The target was a Knr4/Smi1-like domain-containing protein from Burkholderiaceae.

Target sequence: MLDKLTQLGAAPIDLPLKMKTQLLADLEAEVGPFPDDYRNLLLHFGGDIEFTSFIKFRTDEPSPWAAEDGTDALEILYGLVSKYGLSMFQMFETYKGRIPAGWIPIGEAPGGNQICLRIDASDGSQSVGFWDHESEVGPGLMPSGGGLTKIASSLGDFVSRLTREDPPENTPRAVKVDLQF

Starting binder sequence: MMSAEEYEEEVERRAEELAAGSDDLDDVMEALLDELPEARDPEDAEMIHGIINAVFAMREEREAREERR

In silico complex, binder last:
């Protein structure tokens, strides 16, 4: 999981382990305990998890925002601190009461949509979902399915689906013949 | 209750004030983290996290400038 994200261009920030551990403990005190693999991801990268190319993935259920080829895009995964003000703490607070209880936003898709992780399953299972930000209804109302469609059965499965793609107007140069660029 | 603009301005103001007083922004962030258990108002805790992010952004900017030498 960590190696895959690194291959896609994510890099850890230079922040003391003590400080990252304190940030994580504060976040878990507010949110609840995270799965071990997500905790390790947050401690490894520390900050914004950004990529050097467009990132696409396939989903178990089609999202309302999927492209014509059936894929969705990932813009960023959130960290413990953020130079953009988009840390886990802030994104949890922003979407509290909007994303269904037991799910937390872990990343952003185009259009302000959220990639979410389920953390409260009684059997200890994970799920990764796509939250449609346009699914919200009036006060005291909840859309069917909470605005979530299933992406993957675990964080590791989700990360394994991530693929690099050049901007849509470009043909990948390194795929077959780089002498034709 | 603060507007989003007022919140962001106050975060930036406090971060700049703290950064001006220190050569080591990690010390600033650590001190802010030590304040979190003392926050009794959810809005104060959110403000502290916002200031930590702003100080972190300033640290990243300072390091980028130093690497250009």
């Amino acid at each position: 999981m960590l190696d895959k994200l690194t291959q896609l261009g994510a890099a850890p920030i230079d922040l003391p382990l003590k400080m990252k551990t304190q940030l994580l403990a504060d976040l878990e005190a507010e949110v609840g305990p995270f799965p071990d693999d997500y905790r390790n991801l947050l401690l490894h990268f520390g900050g914004d998890i950004e990529f050097t190319s467009f990132i696409k993935f396939r989903t178990d259920e089609p999202s309302p925002w999927a492209a014509e080829d059936g894929t969705d895009a990932l813009e960023i995964l959130y960290g413990l601190v953020s130079k953009y003000g988009l840390s886990m703490f802030q994104m949890f607070e922003t979407y509290k009461g909007r994303i269904p209880a037991g799910w937390i936003p872990i990343g952003e898709a185009p259009g302000g949509n959220q990639i979410c992780l389920r953390i409260d399953a009684s059997d200890g299972s994970q799920s990764v979902g796509f939250w449609d930000h346009e699914s919200e209804v009036g006060p005291g109302l909840m859309p069917s399915g909470g605005g979530l469609t299933k992406i993957a059965s675990s964080l590791g499965d989700f990360v394994s689906r991530l693929t690099r793609e050049d901007p849509p107007e470009n043909t990948p140069r390194a795929v077959k013949v780089d002498l034709q660029f | 209750m603060m507007s989003a603009e007022e919140y962001e301005e106050e975060v930036e103001r406090r971060a700049e004030e703290l950064a001006a007083g220190s050569d080591d922004l990690d010390d600033v962030m650590e001190a802010l983290l030590d304040e979190l258990p003392e926050a009794r108002d959810p809005e104060d805790a959110e403000m502290i996290h916002g200031i930590i992010n702003a100080v972190f952004a300033m640290r990243e900017e300072r390091e980028a400038r130093e690497e250009r030498r």

All structures and effects described here were computed, with each predicted complex judged at its interface, and none was measured.

The first mutant combined Y7H and L33M, and predicted affinity was unchanged from the starting design, which remained the template (the best design so far). Binder Tyr7 had only grazed target Gln90, so His7 gave up little. Leu33 had rested on target Met19 and Leu23, while Met33 lay against Gln22 and Leu23, a similar nonpolar contact.

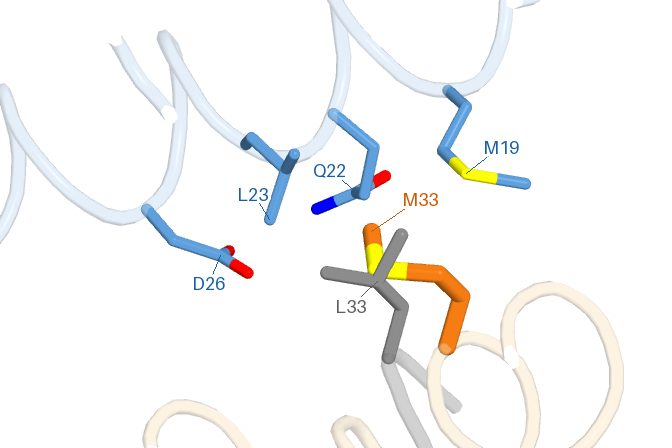
L33M near target Met19, Gln22, Leu23 and Asp26, with the old side chain gray, the new one orange and target residues blue. Here and below, any dashes link polar atoms that lie close in one sampled model; only those that persist from model to model count as bonds in the text.

With H49I and N53L, computed binding went down sharply. In the template, His49 hydrogen-bonded to target Asp26 and touched Phe89, and Asn53 hydrogen-bonded to target Gln90 and the Ser82 backbone. Isoleucine and leucine side chains cannot make such bonds, which may be why no reliable bound arrangement emerged, though the two effects could not be separated.

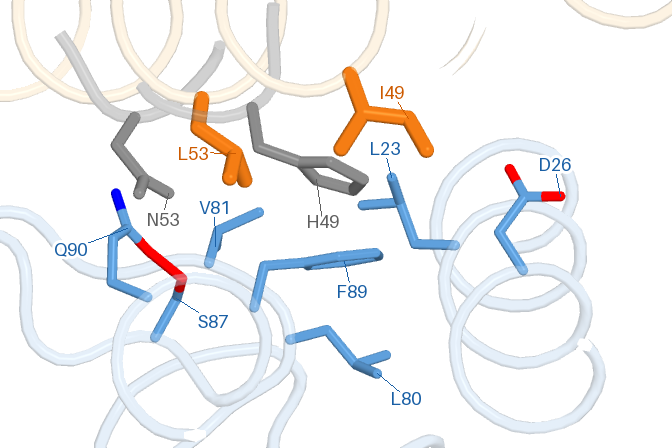
N53L and H49I, with target residues including Asp26, Phe89 and Gln90.

M29F underperformed in silico. The ring settled against target Leu15 and Met19, which Met29 had only brushed, but binder Leu36 lost its contact with target Asp26 and His49 lost its hydrogen bond to the same residue. The bulkier side chain may have gained local packing by disturbing the fit farther along.

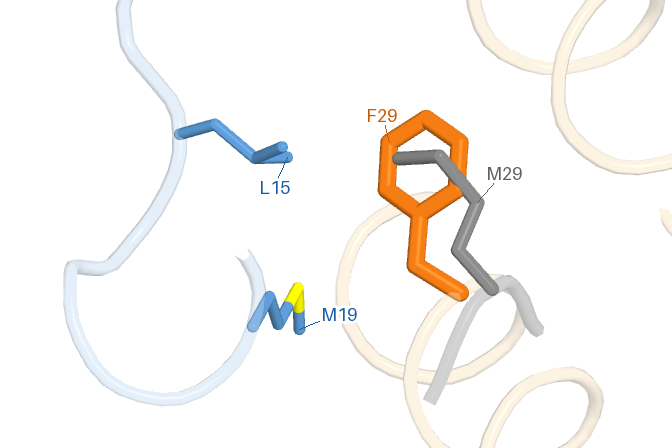
M29F beside target Leu15 and Met19.

For A45K, predicted affinity rose, and this mutant became the template. Ala45 had made no lasting contact, whereas Lys45 formed a salt bridge with target Asp26 and leaned on Phe89. Lysine probably suits the spot because its charged tip can pair with the acid while its hydrocarbon stem meets the ring. Binder Leu33 and Asp34 also picked up contacts with target Gln22.

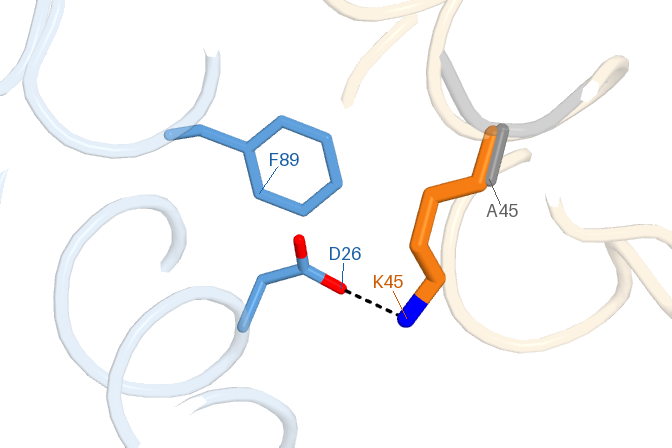
A45K with target Asp26 and Phe89.

Pairing D34S with N53Y made predicted binding much weaker. Ser34 lost the hydrogen bond from Asp34 to target Gln22. Tyr53 lay against target Val81, Ser82 and Lys83 but did not reproduce the bonds from Asn53 to Ser87 and the Ser82 backbone, and binder Phe56 came away from Val81 and Ser82. The tyrosine may have crowded Phe56 off this loop, although either mutation could have contributed.

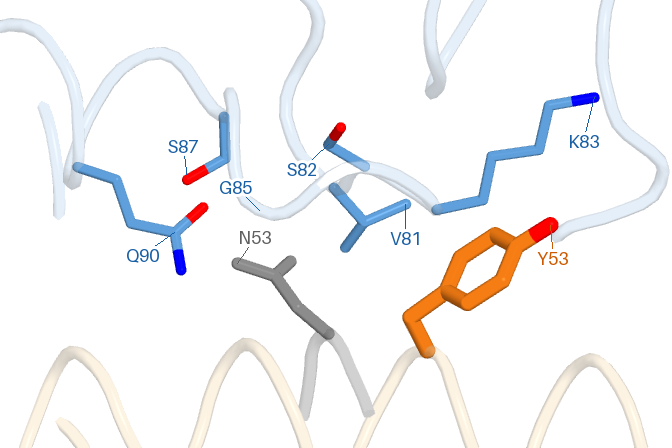
N53Y among target Val81, Ser82, Lys83, Gly85, Ser87 and Gln90.

The mutant carrying L33I and E63R outperformed the template in silico, and both mutations were kept. Ile33 touched the same target residues as Leu33, namely Met19, Gln22 and Leu23. Glu63 had had no stable partner, while Arg63 formed a salt bridge with target Asp14. That charge pairing was a plausible source of the gain, but neither mutation was tested alone.

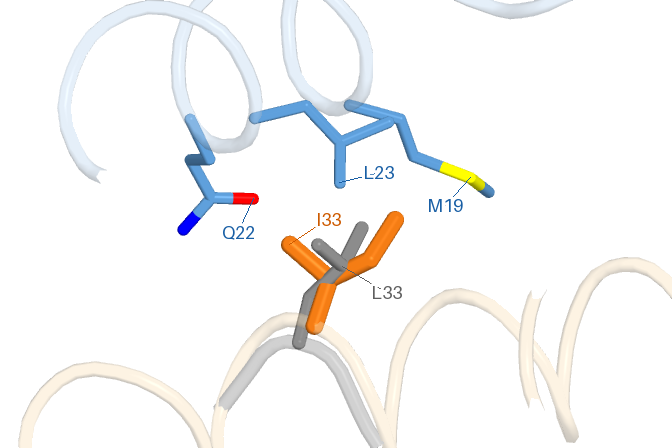
L33I against target Met19, Gln22 and Leu23.

Computed binding held level with M29L and M58L, and neither was adopted. Leu29 only skimmed target Leu15, against which Met29 had packed, and position 58 stayed clear of the target with either side chain.

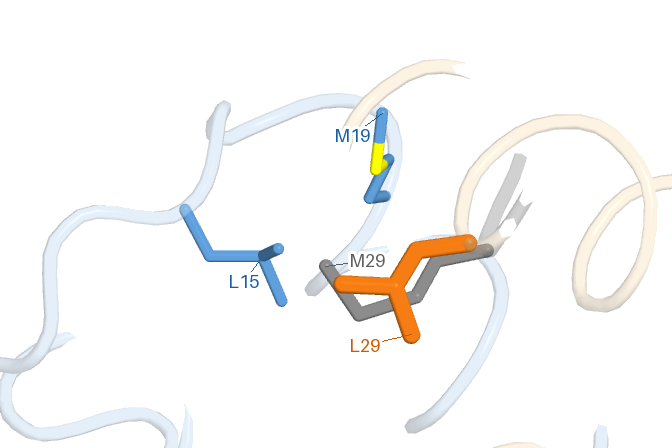
M29L near target Leu15 and Met19.

E9R left predicted affinity about where it was, and the template stood. Neither glutamate nor arginine at this position in the binder's first helix engaged the target, so the reversed charge apparently had nothing to act on.

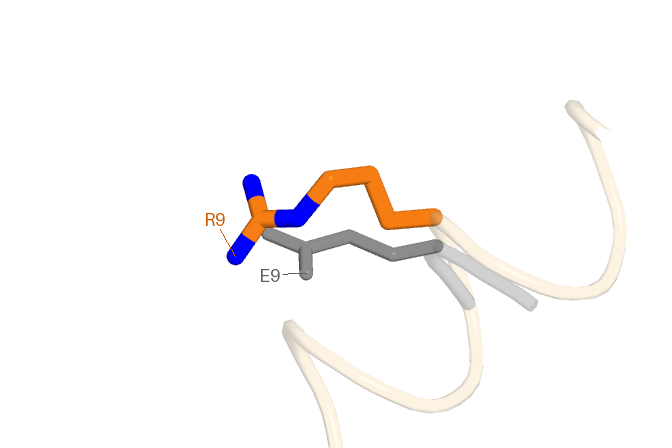
E9R, with no target residue near enough to be drawn.

When N53P was combined with R59Y, predicted affinity fell steeply. Asn53 had hydrogen-bonded to target Ser87, Gln90 and the Ser82 backbone, and Arg59 to the backbone of target Asp14. The mutant could not be placed on the target with confidence. Proline lacks asparagine's amide and tends to distort a helix, but the loss of Arg59 may have mattered too.

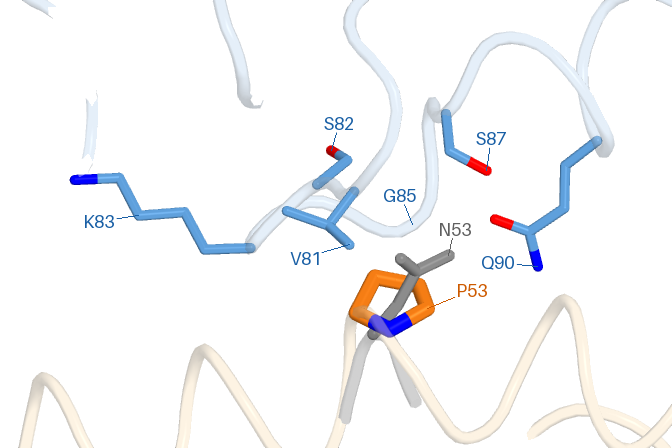
N53P laid onto the earlier design's pose, with target residues including Ser82, Ser87 and Gln90.

K45M with G50V gave lower predicted affinity. Met45 kept neither the salt bridge from Lys45 to target Asp26 nor its contact with Phe89, while Val50, like Gly50, hardly reached target Gln90. Binder Glu46 also ended up near the like-charged target Glu93, and Asn53 lost its bond to target Ser87. Together with A45K, this suggested that position 45 benefits from a positive charge, though G50V may have shared in the drop.

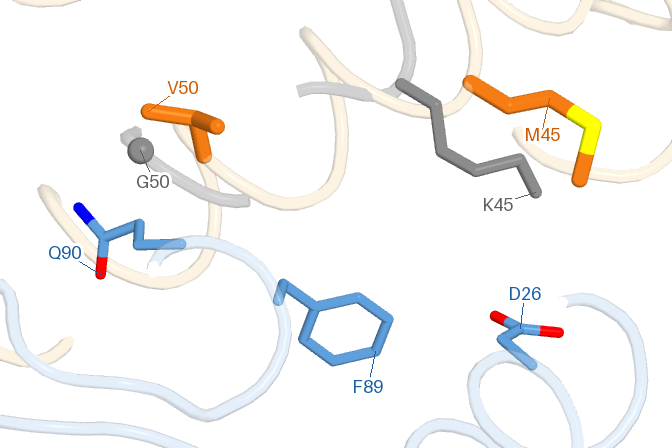
K45M and G50V with target Asp26, Phe89 and Gln90.

E30H performed on a par with the template in silico and was not retained. His30 still rested on target Met19 but lacked the salt bridge that Glu30 made with target Lys18, so that ion pair appeared to add little.

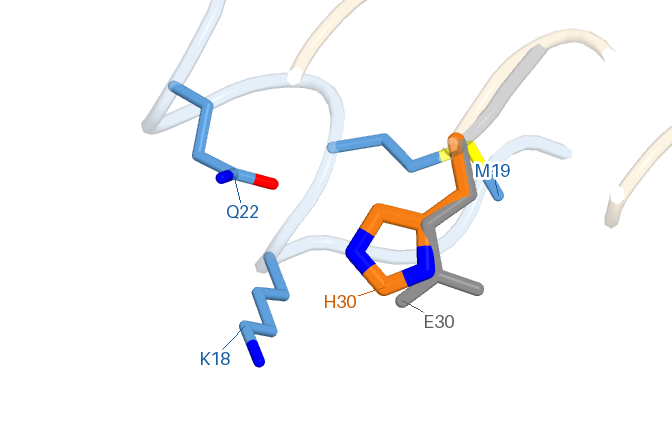
E30H beside target Lys18, Met19 and Gln22.

Computed binding went far down for E30D plus F56V. Phe56 had spanned target Ile13, Val81, Ser82 and Lys83, whereas the smaller Val56 met Leu15 and Val81. Asp30 left target Lys18 and Met19 and barely reached Pro16. Binder Asp34 took up a salt bridge with Lys18, but Lys45 lost its own with target Asp26. Since position 30 had tolerated histidine, removing the aromatic ring seemed the likelier cause, though this was not isolated.

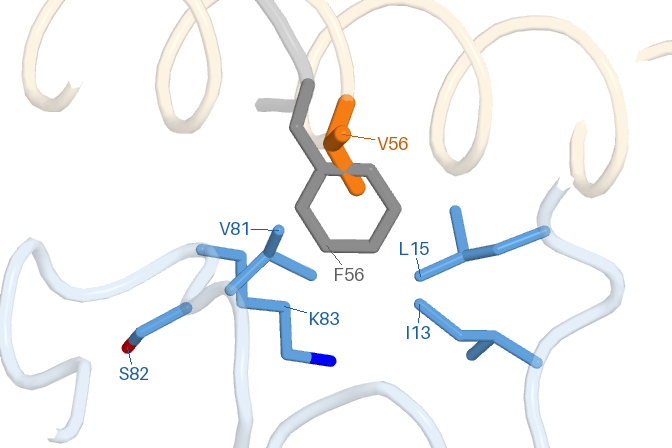
F56V with target Ile13, Leu15, Val81, Ser82 and Lys83.

On its own, M29L made no real difference to predicted binding and was again set aside. The contact with target Leu15 loosened as before, at no evident cost, which implied that M58L had also been neutral.

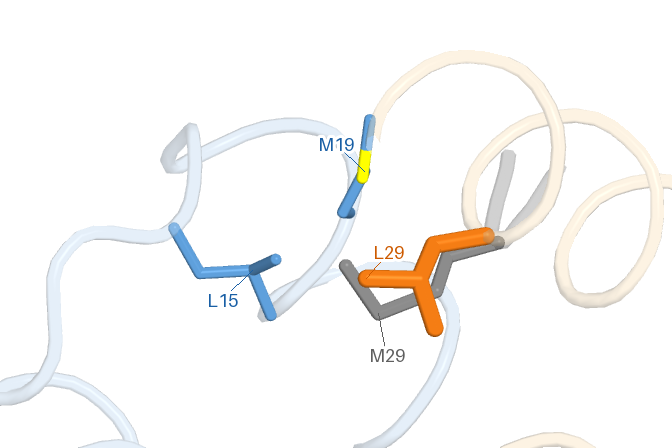
M29L alongside target Leu15 and Met19.

With I33G and H49R, predicted binding was stronger, and the pair entered the template. Gly33 gave up the packing of Ile33 on target Met19, Gln22 and Leu23, only brushing Lys18 and Met19. Arg49 lost the hydrogen bond from His49 to target Asp26 but lay against Leu23 as well as Phe89. The binder shifted: its Met29 moved from target Leu15 to Pro16 and Met19, its Glu30 left Lys18 and Met19, and its Asp26 approached the like-charged target Asp14. These contacts did not readily explain the gain. Removing bulk at position 33 may have let the helices sit differently, but neither mutation could be credited alone.

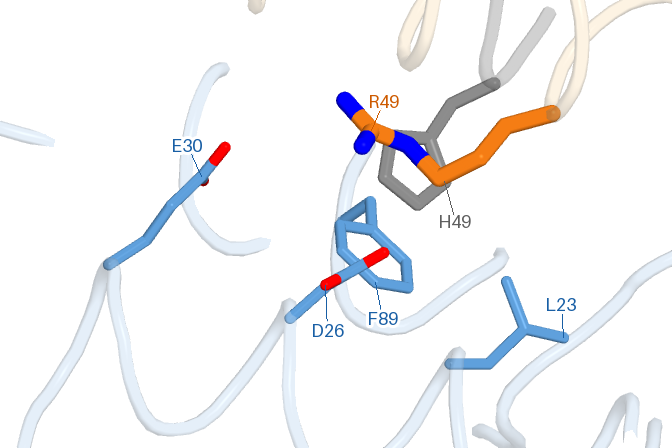
H49R with target Leu23, Asp26, Glu30 and Phe89.

Predicted affinity stayed essentially the same with M1S, which was not kept. The binder's N-terminal residue made no sustained contact with the target as either methionine or serine.

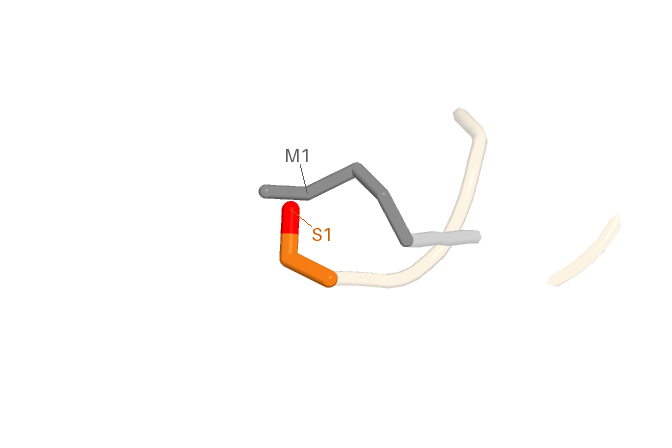
M1S, with no target residue close enough to appear.

The best design overall was therefore the template carrying L33G, A45K, H49R and E63R. It had a confidently modelled interface and far outperformed the starting design in silico.

Final binder sequence: MMSAEEYEEEVERRAEELAAGSDDLDDVMEALGDELPEARDPEDKEMIRGIINAVFAMREERRAREERR

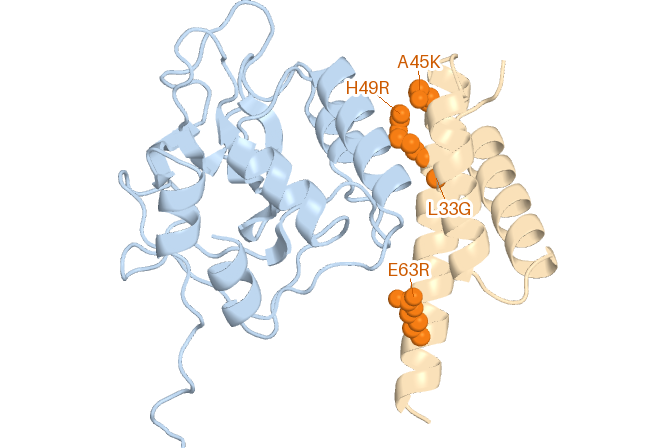
The whole final complex, with the target pale blue, the binder pale orange and the side chains that differ from the start as orange spheres.

The predictions favored a binder whose third helix offered positive charges to the target's acids, with Lys45 paired to target Asp26 and Arg63 to target Asp14. Along that helix they also favored the long Arg49 over target Leu23 and Phe89, a small hydrogen-bonding amide at position 53 for the target's Ser82 backbone, and an aromatic ring at 56 across target Ile13 and the Val81 to Lys83 loop. Arg59 added a bond to the target's Asp14 backbone.

The second helix appeared more adaptable. Binder Met29 and Leu36, helped by Ile52 from the third helix, covered the target's Pro16, Met19, Gln22 and Leu23, while Asp34 paired with target Lys18. Position 33 accepted several nonpolar side chains and, alongside Arg49, glycine. The predictions argued against phenylalanine at 29 and against mutants that replaced Asn53, shrank Phe56 or removed the charge at 45, although those last three changes were only seen alongside other mutations. Changes away from the interface, at positions 1, 9 and 58, brought no predicted benefit.